# Fitting a nanobody to a fructose-specific IIB subunit

A surface rich in charged side chains poses a chemical problem. Its carboxylates and amines are well solvated, so a binder that covers them must replace their hydrogen bonds to water while finding enough nonpolar surface to pack against. The site studied here, on the fructose-specific IIB subunit of a Bacillota phosphotransferase system (PTS), mixed such charges with exposed backbone and a little hydrocarbon.

Target sequence: MIAVCACPTGIAHTYMAQAALEKAALGRGHDIKIETQGAMGIENELSMQDVAEAQVIIFAVGVNVEGEERFHGKPSIMVEVGKAIENPAVVIEKAEKKGEEV

Starting nanobody: EVQLLESGGGEVQPGGSLRLSCAASGFTISDYSMSWYRQAPGKQREWVSIISWSGTTLYAESVKGRFTISRDNAKNTLYLQMSSLRAEDTAVYYCARVKPGGRKVFEPEGYDYWGQGTLVTVKP

This is the structural model for those sequences.
Amino acid sequence: MIAVCACPTGIAHTYMAQAALEKAALGRGHDIKIETQGAMGIENELSMQDVAEAQVIIFAVGVNVEGEERFHGKPSIMVEVGKAIENPAVVIEKAEKKGEEV
Amino acid sequence: EVQLLESGGGEVQPGGSLRLSCAASGFTISDYSMSWYRQAPGKQREWVSIISWSGTTLYAESVKGRFTISRDNAKNTLYLQMSSLRAEDTAVYYCARVKPGGRKVFEPEGYDYWGQGTLVTVKP
Repeated sequence: MIAVCACPTGIAHTYMAQAALEKAALGRGHDIKIETQGAMGIENELSMQDVAEAQVIIFAVGVNVEGEERFHGKPSIMVEVGKAIENPAVVIEKAEKKGEEV
Repeated sequence: EVQLLESGGGEVQPGGSLRLSCAASGFTISDYSMSWYRQAPGKQREWVSIISWSGTTLYAESVKGRFTISRDNAKNTLYLQMSSLRAEDTAVYYCARVKPGGRKVFEPEGYDYWGQGTLVTVKP
């Protein structure tokens, strides 16, 4: 399970979504790697190996994702950044279900 | 060659403290999530704590508030600070590296490399 967090206006919202998703995923037994895209540029950039090993991708976004071609062909869900902050457990549960559908 | 080497185990009195170390070689510890497990005689290996690659920590309920997981990336070393030790904490303590893909981190099958273990004995 991997994620990309991208917010158009708030650096804090991007990092809040990252932290919320990571904690919720880890609590359910998922060691999630999360790339952020914002005013500081891309941080924790996901490698092609990270993408290949992931079952599902979470897009917690308010803008277009830079380098989205890396993720073509992977099961994914898309949520607003605010949803990932407010209710990360629901987001992780949806991602688990999506990754199982293939 | 990936290797994990635990140290810092020993005998302590109830309420005492110990710090365990896990020296990693063959990989950069900050690129992986790492856990401590323990195994008491005659029991199954039990998850104790995890520190994620980004630094997020979780603890088993039985050790929460008493144990602290940390790492020193410059020394490539994982730590477990144990406080308020109890007889039930007596076990061999292992460090382990989470497999690529990051699944089932609360189960031993989620880990690809294990240390040899270090014995912690809490005397009654």

All structures were computed, and every effect on binding was predicted from them rather than measured. Residues are numbered sequentially along each chain, without an antibody numbering scheme. Substitutions were always in the binder, in its three binding loops (CDR1, CDR2 and CDR3), and the starting nanobody was the first running best.

## 1. Positions 31, 56 and 100

The first mutant had lysine in place of the binder's Asp31, valine in place of Thr56 and alanine in place of Pro100. Asp31 had grazed target Lys33, Thr56 had hydrogen-bonded to target Glu22 and packed against it and Leu26, and Pro100 had rested on target Glu53.

Predicted binding was essentially unchanged, and the start was retained. Val56 kept the packing without the hydrogen bond, while Lys31 and Ala100 made little or no contact. The threonine hydroxyl appeared dispensable here.

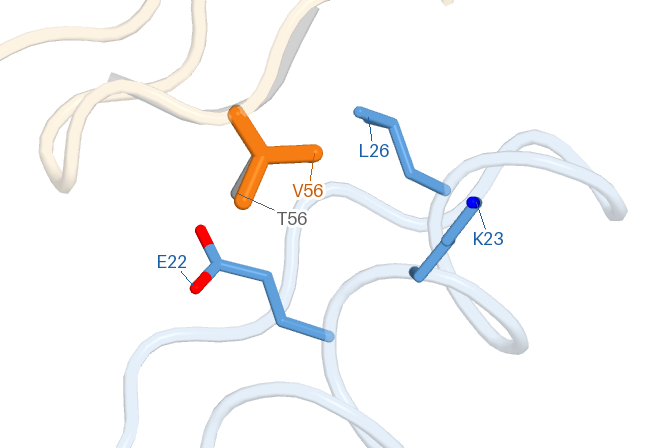
Valine (orange) in place of Thr56 (gray), with target Glu22, Lys23 and Leu26 in blue. The close-ups each come from a single predicted structure, whose polar contacts are dashed; only those that persist from model to model count as bonds in the text.

## 2. Positions 53, 56 and 106

This mutant carried glutamine in place of Trp53, tyrosine in place of Thr56 and valine in place of Phe106. Trp53 had hydrogen-bonded to the backbone of target Ile32 and lain against Lys33 and Asn44. Thr56 had held target Glu22, and Phe106 had covered target Gly27 and Gly29.

Predicted binding was greatly reduced. No reliable complex emerged, so the loss of aromatic packing and crowding at position 56 both remained possible causes.

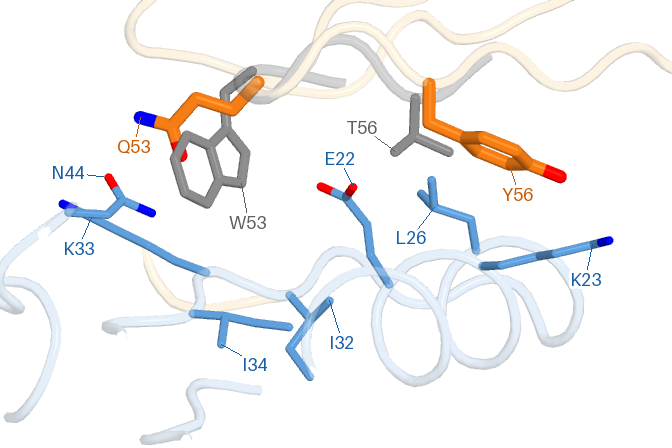
Glutamine in place of Trp53 and tyrosine in place of Thr56, near target Glu22, Ile32 and Lys33.

## 3. Positions 57 and 106

Alanine went in place of Thr57, whose backbone had hydrogen-bonded to target Lys23, and tyrosine in place of Phe106, which had covered the target glycines.

The mutant was predicted to bind about as tightly as the start and was set aside. Tyr106 hydrogen-bonded to the backbone of target Leu26, but Ala57 lost contact and other CDR2 packing on Lys23 and Leu26 thinned. Gains and losses may have cancelled.

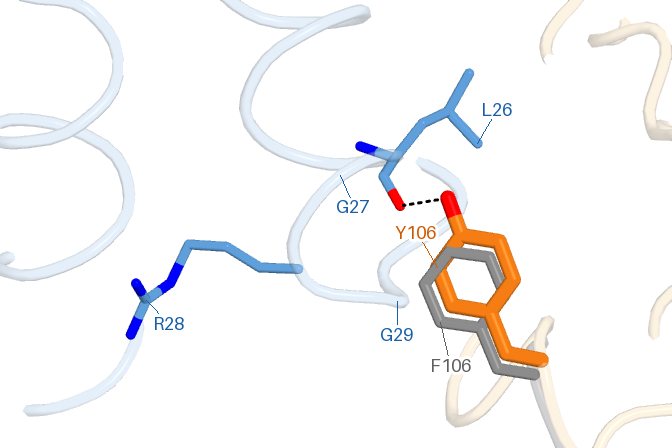
Tyrosine in place of Phe106, beside target Leu26, Gly27 and Gly29.

## 4. Positions 33, 54 and 106

Next came glutamine in place of Ser33, threonine in place of Ser54 and histidine in place of Phe106. The serines had hydrogen-bonded to target Asp31 and Glu22, respectively, and the phenyl ring had lain on target Gly27 and Gly29.

Predicted binding fell sharply, and the nanobody could not be placed with confidence. Glutamine may have been too long for the serine's site, or histidine too polar for the ring's.

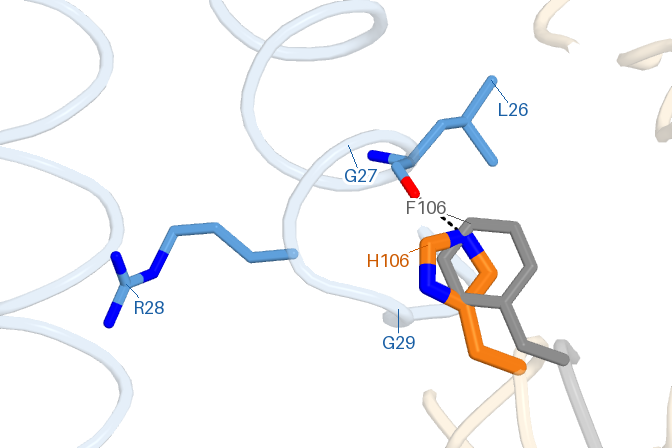
Histidine in place of Phe106, beside target Gly27 and Gly29.

## 5. Positions 52, 53 and 58

CDR2 received lysine in place of Ser52, arginine in place of Trp53 and phenylalanine in place of Leu58. Ser52 had hydrogen-bonded to target Glu22, Trp53 had lain along the target strand, and Leu58 had packed against target Lys23 and Leu26.

This mutant was predicted to bind far more weakly, with no dependable structure. Nearby target carboxylates did not make added positive charge sufficient, perhaps because position 52 lacked room for a long side chain.

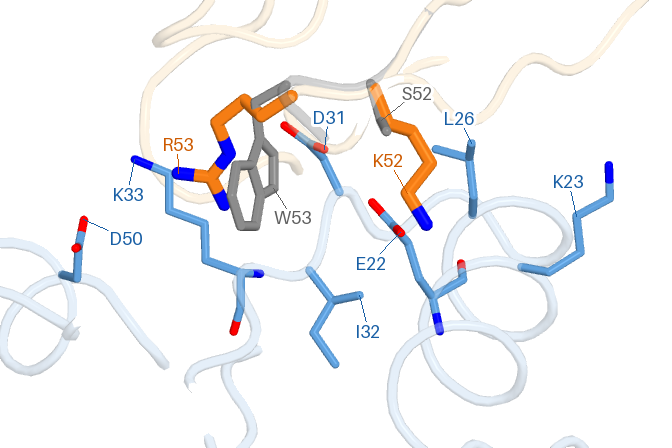
Arginine in place of Trp53 and lysine in place of Ser52, overlaid on the earlier pose near target Glu22 and Asp31.

## 6. Positions 53, 54 and 106

Tyrosine was put in place of both Trp53 and Phe106, and arginine in place of Ser54. The rings had contacted the target strand and glycines, and the serine had hydrogen-bonded to target Glu22.

Predicted binding stayed about level, leaving the start as the running best. Tyr53 hydrogen-bonded to the target backbone at Ile32 and Ile34, and Tyr106 at Leu26, while Arg54 bonded to target Gln18. New hydrogen bonds may only have repaid the cost of displacing water.

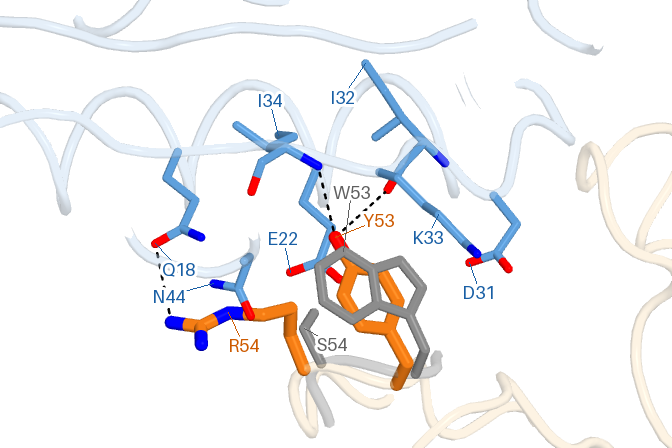
Tyrosine in place of Trp53 and arginine in place of Ser54, with target Gln18, Glu22, Ile32 and Ile34.

## 7. Positions 50, 53 and 104

The substitutions were tyrosine in place of Ile50, histidine in place of Trp53 and serine in place of Lys104. Ile50 had touched target Leu26, Trp53 had covered target Lys33 and Asn44, and Lys104 had paired backbone to backbone with target Gly29.

A large reduction in predicted binding followed, without a trustworthy complex. Serine can make the same backbone bond, so the other substitutions seemed likelier causes.

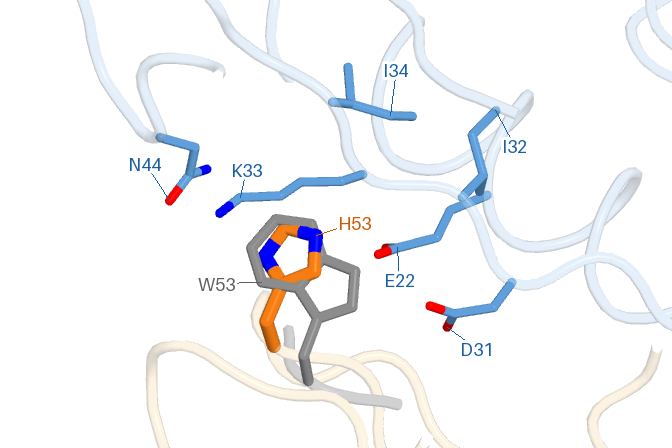
Histidine in place of Trp53, near target Ile32, Lys33 and Asn44.

## 8. Positions 53 and 56

Glutamate stood in place of Trp53, which had bonded to the target strand, and arginine in place of Thr56, which had sat on target Glu22 and Leu26.

Predicted binding was much reduced, and no clear arrangement was found. Glutamate may have been repelled by target Glu22 or Asp31, and arginine may have been too bulky against the helix.

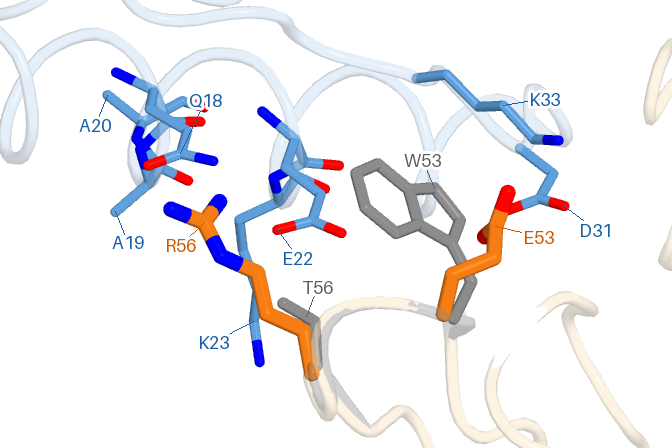
Glutamate in place of Trp53 and arginine in place of Thr56, overlaid on the earlier pose near target Glu22, Lys23 and Asp31.

## 9. Positions 52, 98 and 101

This mutant had glutamate in place of both Ser52 and Val98, and arginine in place of Gly101. Ser52 had bonded to target Glu22, Val98 had packed against target Asp31, and Gly101 had brushed target Met1 and Glu53.

It was predicted to bind much more weakly. Its contacts could not be assigned, but both glutamates replaced residues next to target carboxylates, making charge repulsion plausible.

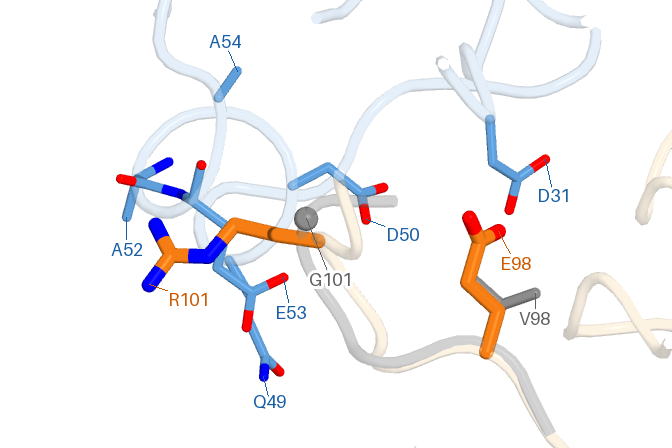
Arginine in place of Gly101 and glutamate in place of Val98, overlaid on the earlier pose near target Asp31, Asp50 and Glu53.

## 10. Positions 52 and 102

Glycine went in place of Ser52, a hydrogen-bond partner of target Glu22, and threonine in place of Gly102, whose backbone had paired with that of target Asp31.

Predicted binding improved, and this mutant became the running best. Thr102 kept the backbone pairing. Gly52 made little contact, but the backbones of Ser54 and Thr56 now bonded to target Glu22. Glycine may have let CDR2 close around the carboxylate, although neither substitution was tested alone.

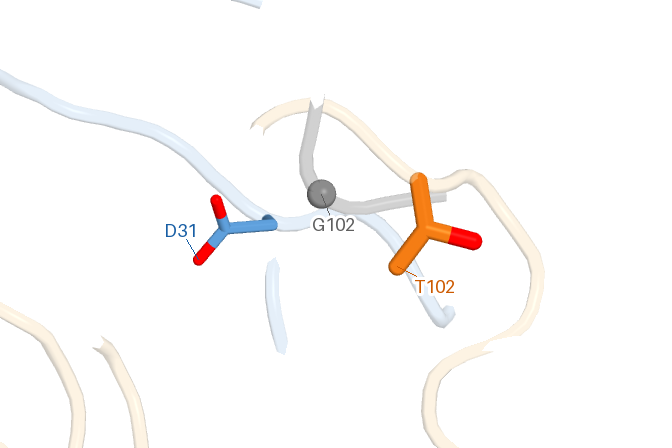
Threonine in place of Gly102, beside target Asp31.

## 11. Positions 98 and 103

The new running best received asparagine in place of Val98, which had packed against target Asp31, and leucine in place of Arg103, which had lain against target His30.

Predicted binding dropped steeply, leaving no reliable structure. Losing a positive charge near an acidic surface may have mattered, as may the burial of a polar amide at position 98.

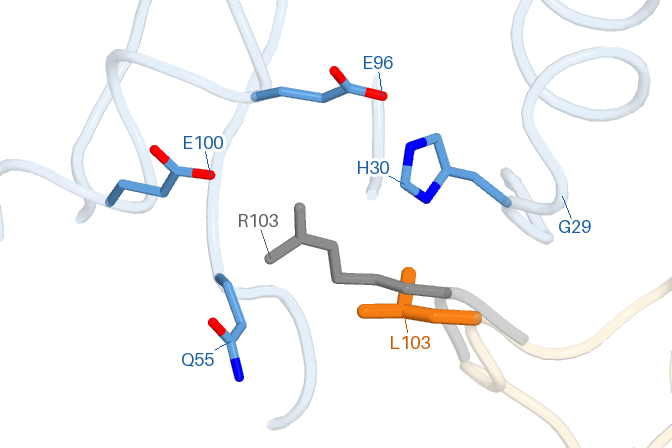
Leucine in place of Arg103, near target His30, Gln55 and Glu100.

## 12. Positions 53, 56 and 58

Here serine stood in place of Trp53, histidine in place of Thr56 and glutamate in place of Leu58. Trp53 had covered target Lys33 and Asn44, Thr56 had bonded to target Glu22, and Leu58 had packed against target Lys23 and Leu26.

The mutant was predicted to bind more weakly. Ser53 and Glu58 scarcely reached the target, and His56 contacted only Glu22. Lost packing on the target helix was a likely cause.

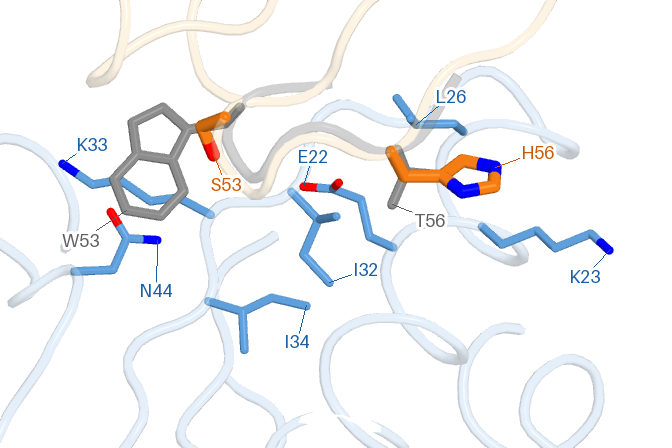
Histidine in place of Thr56 and serine in place of Trp53, with target Glu22, Lys23 and Lys33.

## 13. Positions 56, 58 and 102

This mutant combined valine in place of Thr56, isoleucine in place of Leu58 and leucine in place of Thr102. Thr56 and Leu58 had spanned target Glu22, Lys23 and Leu26, and Thr102 had paired with the backbone of target Asp31.

Predicted binding was reduced. Val56 still packed on the helix and Leu102 reached target Met1, but hydrogen bonds from the binder's backbone to target Glu22 and Asp31 were lost. The added hydrocarbon apparently did not compensate.

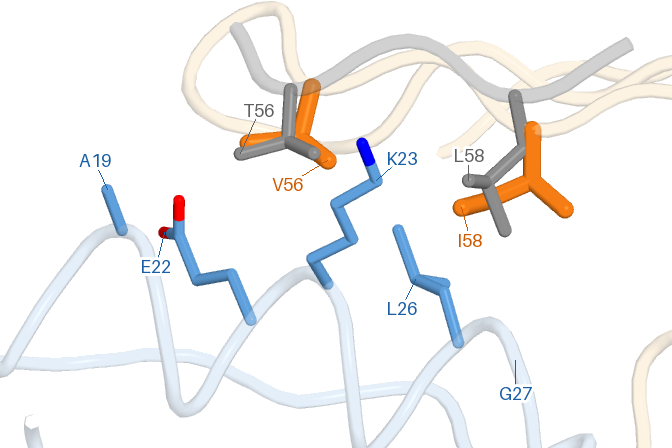
Valine in place of Thr56 and isoleucine in place of Leu58, with target Glu22, Lys23 and Leu26.

## 14. Positions 54, 101 and 104

Tyrosine was put in place of Ser54, Gly101 and Lys104, which had hydrogen-bonded to target Glu22, Asp31 and Gly29, respectively.

Predicted binding hardly moved, and the tyrosines were not carried forward. The backbone bonds survived. Tyr54 added packing on target Gln18, Glu22 and Ile34, and Tyr101 reached target Ile2, Asp50 and Glu53. The contacts did not explain why this broader interface brought no gain.

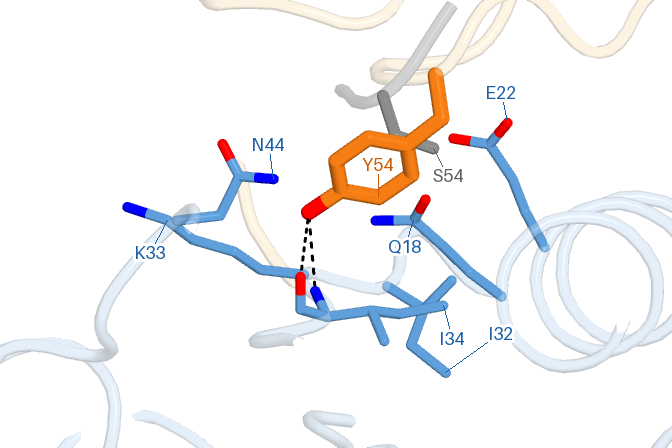
Tyrosine in place of Ser54, with target Gln18, Glu22 and Ile34.

## 15. Positions 53, 98 and 105

The substitutions were serine in place of Trp53, alanine in place of Val98 and isoleucine in place of Val105. Trp53 had lain on target Lys33 and Asn44, Val98 on target Asp31, and Val105 on target Gly29, with which it also paired backbones.

Predicted to bind more tightly, this mutant became the running best. Ile105 extended to target Leu26, the backbones of Ser53 and Gly55 bonded to target Glu22, and Ala98 made no lasting contact. The tryptophan was dispensable here, perhaps because the helix was better enclosed.

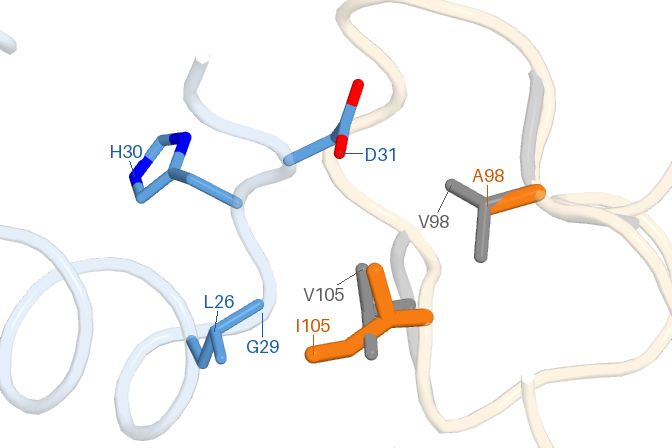
Isoleucine in place of Val105 and alanine in place of Val98, with target Leu26, Gly29 and Asp31.

## 16. Positions 56, 58 and 105

Next came tyrosine in place of Thr56, threonine in place of Leu58 and valine in place of Ile105. All the old residues had packed against target Leu26, and Thr56 had also bonded to target Glu22.

Predicted binding was reduced. Tyr56 kept the packing but lost the side-chain hydrogen bond, and neither Thr58 nor Val105 held onto Leu26. Uncovering that leucine probably contributed.

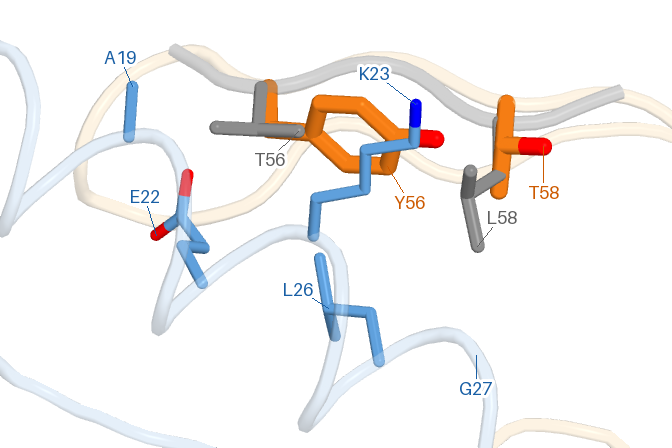
Tyrosine in place of Thr56 and threonine in place of Leu58, with target Glu22, Lys23 and Leu26.

## 17. Positions 53, 56 and 100

This mutant carried threonine in place of Ser53, isoleucine in place of Thr56 and leucine in place of Pro100. Ser53 and Thr56 had bonded to target Glu22, while Pro100 by now had only skimmed target Asp31 and Glu53.

Predicted binding improved, making this the running best. Ile56 packed across target Ala19, Glu22, Lys23 and Leu26, and Leu100 against target Gln49 and Glu53, though Thr53 made little contact. The added nonpolar packing may have outweighed the lost hydrogen bonds.

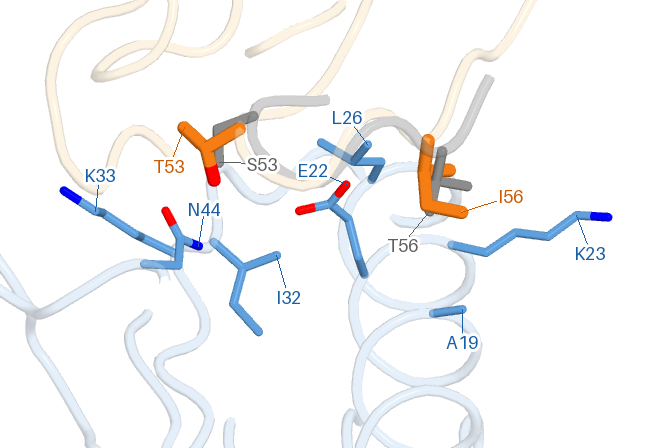
Isoleucine in place of Thr56 and threonine in place of Ser53, with target Ala19, Glu22, Lys23 and Leu26.

## 18. Positions 56, 101 and 104

Threonine went in place of Ile56, tyrosine in place of Gly101 and asparagine in place of Lys104. Ile56 had covered the target helix, and the other residues had bonded through their backbones to target Asp31 and Gly29.

The mutant was predicted to bind far more weakly. Thr56 regained its hydroxyl bond but missed target Ala19. Tyr101 spread over target Asp50, Glu53 and their neighbours, while Leu100 lost its packing. Since Tyr101 had been tolerated beside proline in mutant 14, it may have competed with the leucine for space.

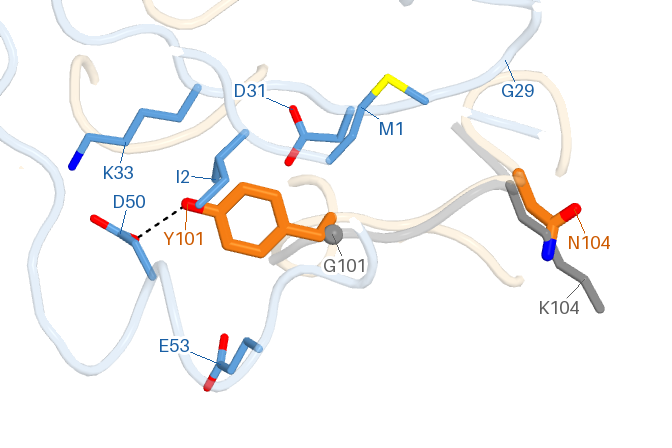
Tyrosine in place of Gly101 and asparagine in place of Lys104, with target Gly29, Asp31, Asp50 and Glu53.

## 19. Positions 52, 53 and 105

Arginine stood in place of Gly52, alanine in place of Thr53 and leucine in place of Ile105. Gly52 and Thr53 had made only light contacts around target Glu22, whereas Ile105 had packed against target Leu26, Gly29 and Asp31.

Predicted binding was greatly reduced, and no convincing complex formed. As with lysine and glutamate earlier, a long charged residue at position 52 may have disrupted the loop.

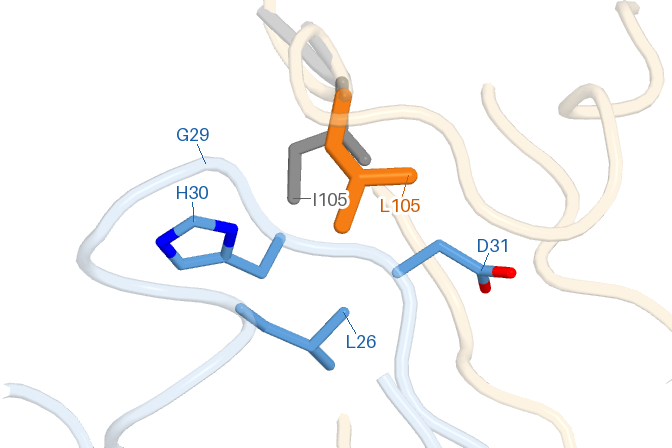
Leucine in place of Ile105, overlaid on the earlier pose near target Leu26, Gly29 and Asp31.

## What this target wants from a binder

Mutant 17 was the best overall and was predicted to bind far more tightly than the start, with a confidently modelled interface. It differed from the start by Gly52, Thr53, Ile56, Ala98, Leu100, Thr102 and Ile105.

Final sequence: EVQLLESGGGEVQPGGSLRLSCAASGFTISDYSMSWYRQAPGKQREWVSIIGTSGITLYAESVKGRFTISRDNAKNTLYLQMSSLRAEDTAVYYCARAKLGTRKIFEPEGYDYWGQGTLVTVKP

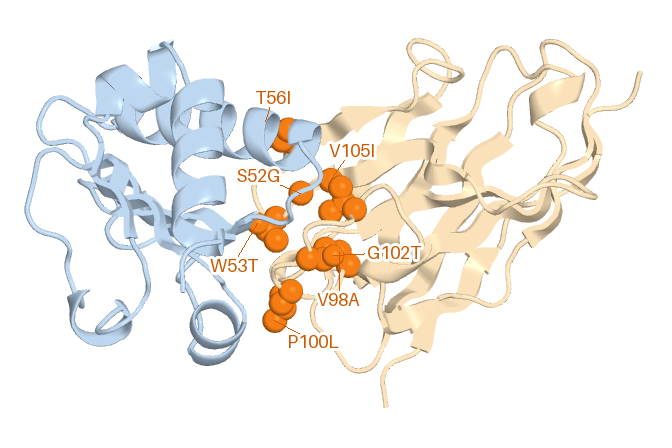
The final complex, with the target pale blue, the binder pale orange and side chains that differ from the start as orange spheres.

The predictions favored meeting this target's polar groups largely with backbone. Binder residues 54 to 56 held target Glu22, residues 101 and 102 bonded to target Asp31, and residues 104 and 105 to target Gly29. Among the side chains, Ser33 and Ser54 supplied hydroxyls to those carboxylates, and Arg103 formed a salt bridge with target Glu100.

Around these bonds, the predictions favored nonpolar side chains: Ile56, Leu58 and Ile105 around target Leu26, Leu100 against target Gln49 and Glu53, and phenylalanine or tyrosine at 106 over the target glycines. Glycine suited position 52, and position 53 did not require a ring.

They disfavored mutants with long charged residues at 52, charge at 53, rings or arginine at 56, replacements for Leu58, polar residues at 98, or tyrosine at 101 beside Leu100. Because the substitutions always came in groups, each of these preferences remains an inference.